Interviewer: The target is a DUF2922 domain-containing protein from Thermosyntropha: MAIERTLVMEFKTEGDKTQRIRVSGAREDLEAAEVNAVMNSIVSKNIFLTSSGDITAKASAYIIAREITEIPLS

The starting binder is a nanobody, numbered sequentially: QVQLQESGGGLVQPGGSLRLSCAASGLSVYLVYASWYRQAPGKERELVATTERYSGTAQYADSVKGRFTISRDNAKNTVSLQMNSLKPEDTAVYYCNLFYDSEDVGDMYWGQGTQVTVSS

The two are predicted to dock like this:
């Protein structure tokens, strides 16, 4: 039994479109400052050429937490 | 499942060299943006080097330009960072970062980090 955490970072791109970046295995104690720093670096360095254009701004970030409880089979 | 394993960190004298390696499984390093970040104690994680997908070009932080070289080996499925002329300011935990971009949604993966210490 485990809780799987996925960090989802959403960015605005040129033309007011959105790019999502998912990070699987996010730590339970992940802090907002850590997420903001990475997102700021992605925006300021502008290193990803997406199909929707350059990443221009942060839009949002959130954690999706999923719990899987296995049911034993015999 | 994607797994990243960094190696090559250690203690080195100023002016020395180190080569970091990031071995990937479950994902081709040819298909991703490959990057190295570093984080010194008390500081935010910062981008050091990145390279475009396929055989794309590399970009570097100003503080390392001319001293560090990012490369990938598609046959071994690894990404490397050659670090020359190391300075005490380069002391940090170095993290491998791979970004697999697709339409609207991409997946990003981080290694656990490898310590680099530059001290006399």
């Amino acid at each position: 039994m485990a809780i799987e955490r996925t960090l989802v970072m959403e960015f605005k791109t040129e033309g007011d479109k959105t790019q999502r970046i998912r990070v699987s295995g996010a730590r339970e104690d992940l802090e907002a400052a850590e997420v903001n720093a990475v997102m700021n670096s992605i925006v300021s360095k502008n290193i990803f050429l997406t199909s929707s254009g350059d990443i221009t701004a942060k839009a949002s970030a959130y954690i999706i937490a999923r719990e899987i409880t296995e049911i034993p089979l015999s | 499942q994607v797994q990243l394993q960094e190696s090559g960190g250690g203690l080195v004298q100023p002016g020395g060299s180190l080569r970091l390696s990031c071995a990937a499984s479950g994902l081709s390093v040819y298909l991703v943006y490959a990057s190295w970040y570093r984080q010194a104690p008390g500081k935010e994680r910062e981008l050091v080097a990145t390279t475009e997908r396929y055989s794309g070009t590399a970009q570097y932080a100003d503080s390392v330009k001319g001293r560090f070289t990012i490369s990938r080996d598609n046959a071994k499925n690894t990404v490397s960072l050659q670090m020359n002329s190391l300075k005490p300011e380069d002391t940090a935990v170095y993290y491998c970062n791979l970004f697999y971009d697709s339409e609207d949604v991409g997946d990003m993966y981080w290694g656990q980090g490898t310590q680099v210490t530059v001290s006399s």

Designer: Every structure and outcome here is a computed prediction, not a measurement.

Interviewer: In the binder's CDR3 loop, D107 forms a salt bridge with target R22. Would it bind better or worse after D107G?

Designer: Far worse, in the prediction. No reliable pose emerges, so I can only infer that losing the charge pair and loosening the backbone are costly. D107 stays.

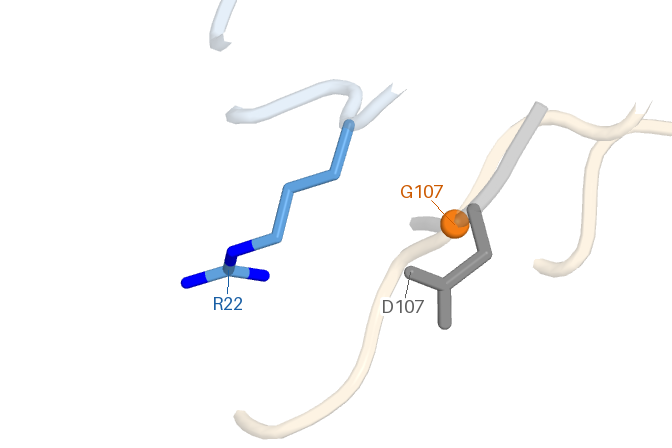
D107G beside target R22, with the old side chain gray, the new one orange and target residues blue. Each close-up shows one of several predicted models, with close polar atoms joined by dashes; the text goes by what most predictions agree on, which may be fewer bonds.

Interviewer: D101, also in CDR3, only grazes target Q19, L49 and T50. Is D101L an upgrade or a downgrade?

Designer: A predicted upgrade, and it becomes the baseline. Leucine rests against target T50. That contact may help, as may removing a charge with no positive partner.

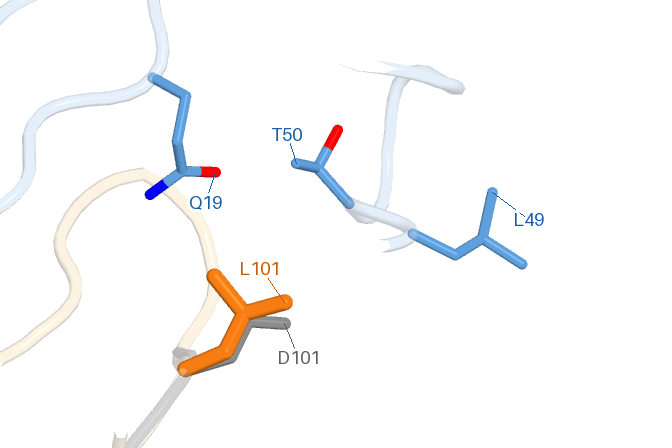
D101L with target Q19, L49 and T50.

Interviewer: Y33 in CDR1 lies against target F48 and hydrogen-bonds to the backbone of target L49. Does Y33G make the binder stickier?

Designer: No, it is predicted to be less sticky, so tyrosine stays. Glycine holds no steady contact. Binder L101 picks up target I21 and F48 while binder F99 loses I21, a rearrangement that apparently cannot replace the ring and its hydrogen bond.

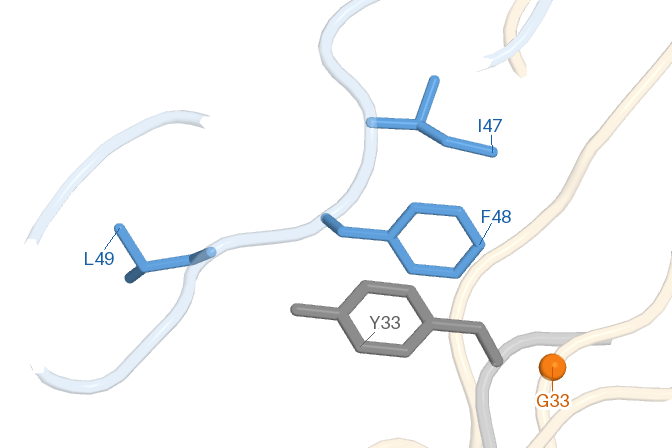
Y33G with target I47, F48 and L49.

Interviewer: Binder L101 touches target T50. Would binding be better or worse after L101P?

Designer: Neither, it is expected to be similar, and leucine stays. Proline makes no lasting contact, which suggests leucine's gain comes mainly from removing aspartate.

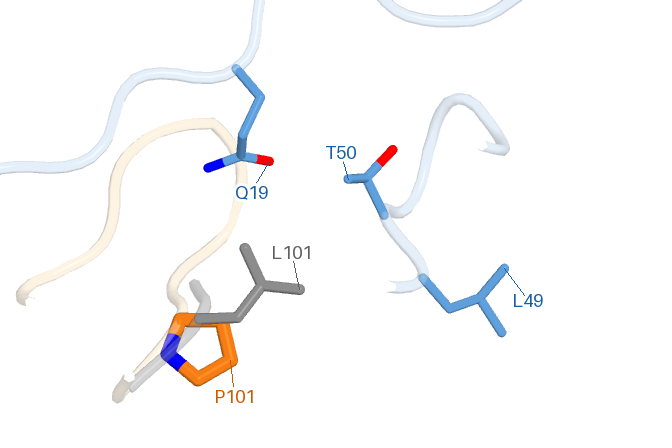
L101P with target Q19, L49 and T50.

Interviewer: Is L101N, replacing that same leucine against target T50, an upgrade or a downgrade?

Designer: An upgrade in the model, and the new baseline. Asparagine hydrogen-bonds to target Q19. A neutral amide can both donate and accept hydrogen bonds, which probably suits that glutamine.

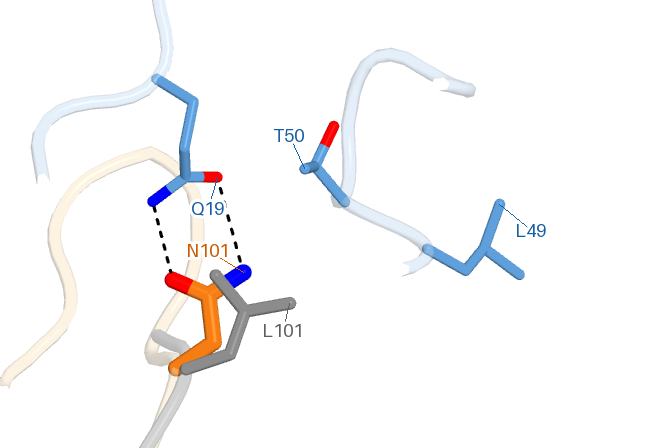
L101N with target Q19, L49 and T50.

Interviewer: Back at the binder's salt bridge to target R22, does D107F make it stickier?

Designer: No, less sticky, as computed. Phenylalanine lies against R22, but binder D104 loses its backbone bond to target R20, and binder V105 loses contact with R22. A ring seems a poor substitute for the charge.

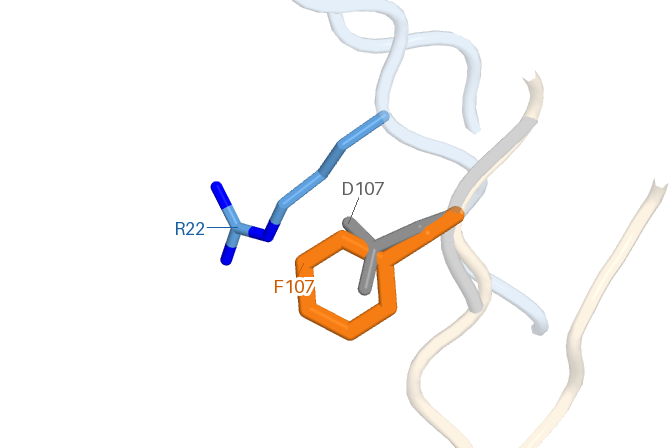
D107F with target R22.

Interviewer: Would binding be better or worse with D107Y replacing that salt bridge?

Designer: Worse, the prediction says. Tyrosine also leans on target R22, and the same neighboring contacts disappear. Its hydroxyl apparently cannot stand in for a carboxylate, so the baseline keeps D107.

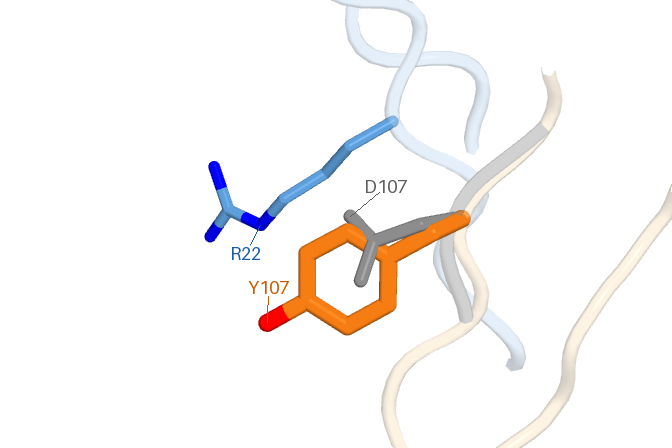
D107Y with target R22.

Interviewer: D104 in CDR3 hydrogen-bonds to target S51 and S52, and through its backbone to target Q19 and R20. Is D104G an upgrade or a downgrade?

Designer: Neither; a predicted sideways move, not adopted. Glycine keeps the backbone bonds and loses those to the serines, so the latter seem dispensable.

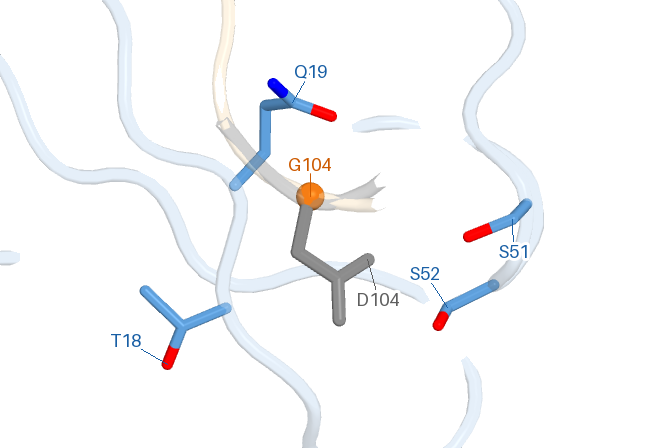
D104G with target T18, Q19, S51 and S52.

Interviewer: F99 in CDR3 presses against target I21 and F48. Does F99I make the binder stickier?

Designer: Yes, stickier in the model, and this candidate becomes the baseline. Isoleucine keeps only F48. Binder Y37, Q59 and M108 gain contact with target S41, I47 and M9 respectively, while binder L47 loses target I47 and binder M108 loses target F48. The smaller hydrophobic side chain may let the surfaces settle together differently.

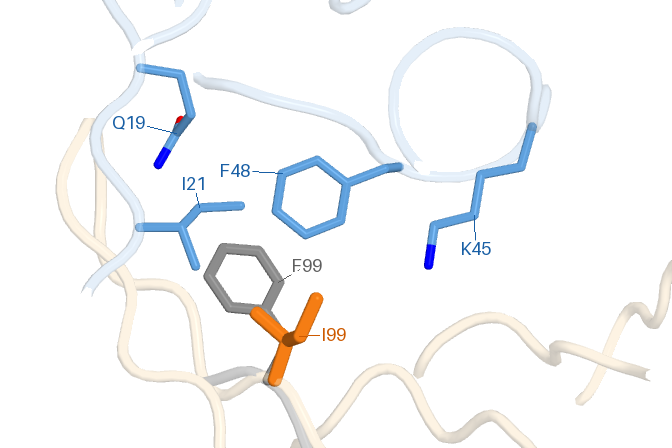
F99I with target Q19, I21, K45 and F48.

Interviewer: On this baseline, binder D104 has just its backbone bonds to target Q19 and R20. Would D104G now bind better or worse?

Designer: Neither, predicted binding is similar, and aspartate stays. The bonds persist with glycine, again suggesting that the backbone does the work.

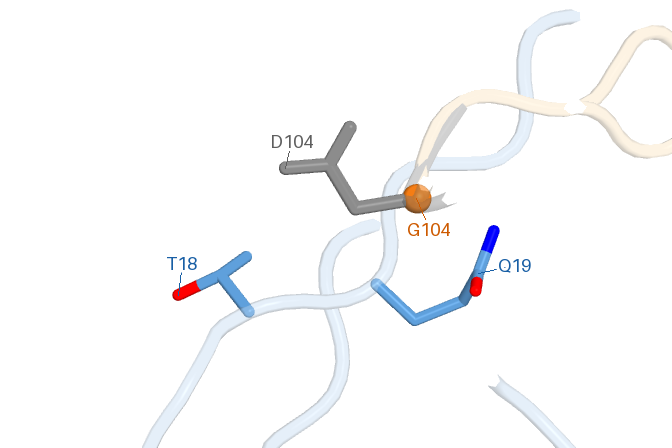
D104G with target T18 and Q19.

Interviewer: Binder N101 hydrogen-bonds to target Q19. Is N101Q an upgrade or a downgrade?

Designer: A sideways move, as modelled. The longer amide still bonds to Q19, so its chemistry seems to matter more than its reach. Asparagine stays.

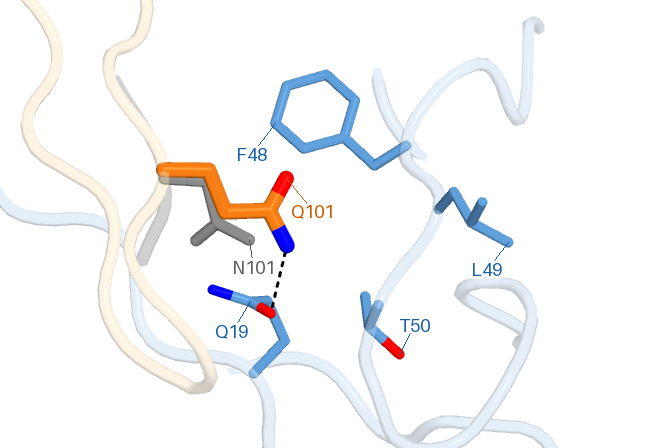
N101Q with target Q19, F48, L49 and T50.

Interviewer: Binder I99 sits against target F48. Does I99P make it stickier?

Designer: No, it is predicted to be far less sticky, and isoleucine stays. There is no trustworthy pose to inspect, but proline restricts the backbone and lacks an amide hydrogen, so it may distort the base of CDR3.

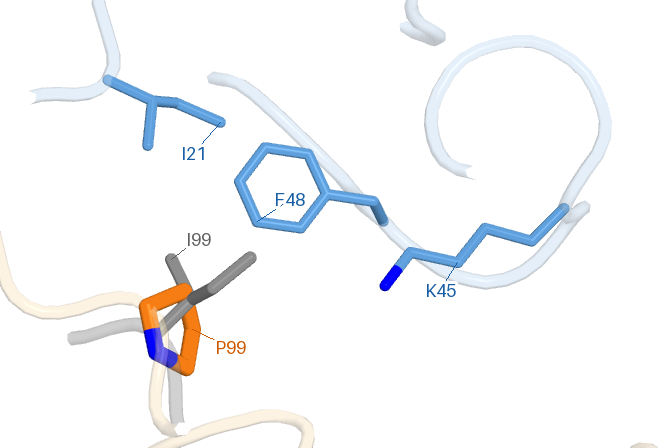
I99P laid onto the earlier design's pose, with target I21, K45 and F48.

Interviewer: E52 in CDR2 contacts target I47. Would binding be better or worse after E52Q?

Designer: Neither, it is expected to be similar, so glutamate remains. Glutamine hydrogen-bonds to the backbone of I47 and touches target L49, perhaps an even trade for the old contact.

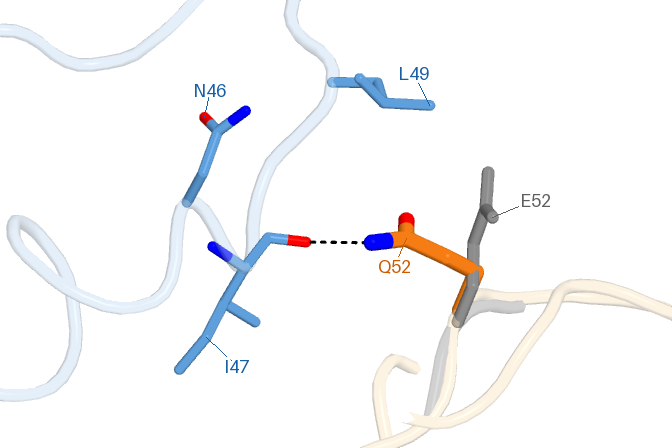
E52Q with target N46, I47 and L49.

Interviewer: E103 in CDR3 only brushes target Q19 and S51. Is E103S an upgrade or a downgrade?

Designer: Neither, by the prediction, and the mutation is not kept. Serine's backbone bonds to Q19, and binder V105 gains contact with target R20. The contacts don't explain why nothing improves.

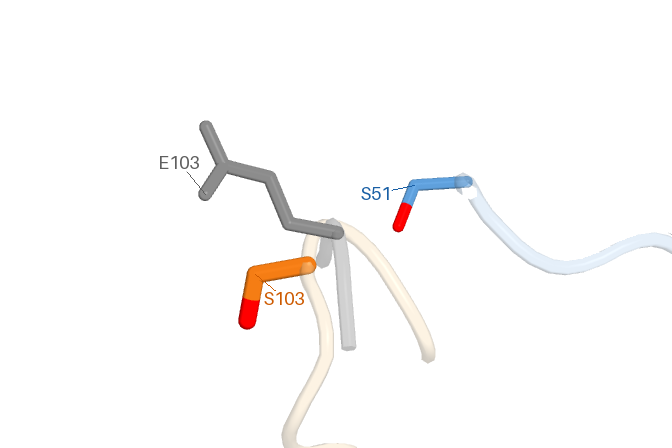
E103S with target S51.

Interviewer: Does E103Y, replacing that same loosely engaged glutamate, make the binder stickier?

Designer: No, about equally sticky in the model, so E103 stays. Tyrosine meets target S51 while binder I99 loses target F48, and the two changes may cancel.

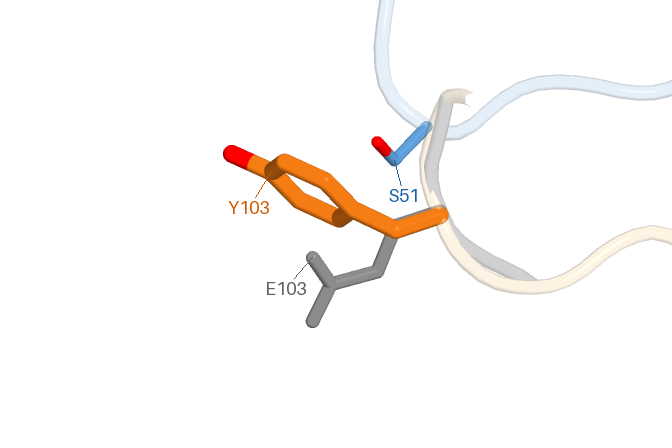
E103Y with target S51.

Interviewer: V105 in CDR3 rests on target R22. Would binding be better or worse after V105Q?

Designer: Neither, the prediction is similar, and valine stays. Glutamine hydrogen-bonds to target R20, while binder D104 gains packing against target Q19 and hydrogen bonds to target S51. New polar bonds may only repay the cost of displacing water.

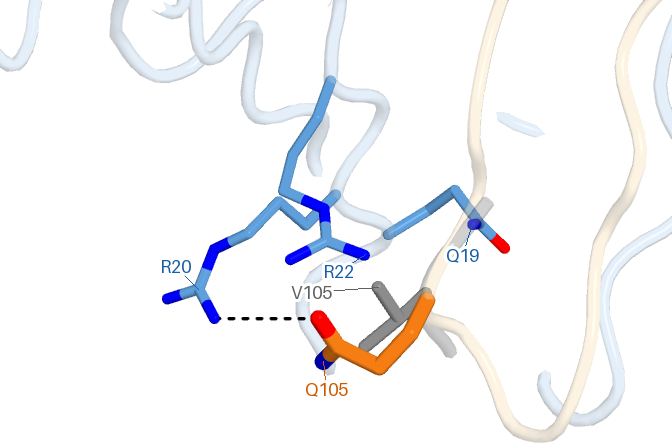
V105Q with target Q19, R20 and R22.

Interviewer: Which candidate comes out best overall?

Designer: The one carrying F99I and D101N, the latter reached by way of leucine. It is predicted to bind far better than the start, with moderate confidence in the modelled interface. Its sequence is: QVQLQESGGGLVQPGGSLRLSCAASGLSVYLVYASWYRQAPGKERELVATTERYSGTAQYADSVKGRFTISRDNAKNTVSLQMNSLKPEDTAVYYCNLIYNSEDVGDMYWGQGTQVTVSS

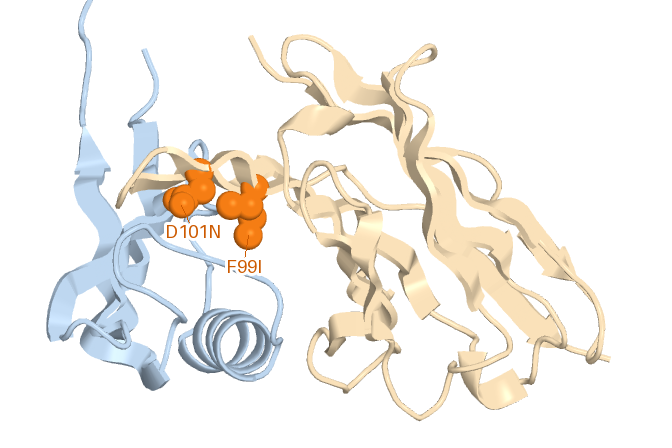
The whole final complex, with the target pale blue, the binder pale orange and the changed side chains, I99 and N101, as orange spheres.

Interviewer: What does this target want from a binder?

Designer: The predictions favor a CDR3 that runs along the target's strand from Q19 to R22, bonded through the backbones of binder D104, G106 and M108. They favor aspartate at binder position 107 opposite target R22, and a neutral amide at 101 facing target Q19. Against target F48, they favor tyrosine at binder position 33 and a compact hydrophobic residue, isoleucine, at 99. Binder M108 also covers target M9, I21, V23 and V38, with binder W110 joining at V38, though no mutation tests either.

The changes to avoid in the binder are glycine or aromatic rings at 107, glycine at 33 and proline at 99. The substitutions tried at 52, 103, 104 and 105 leave predicted binding about the same, even when they add hydrogen bonds.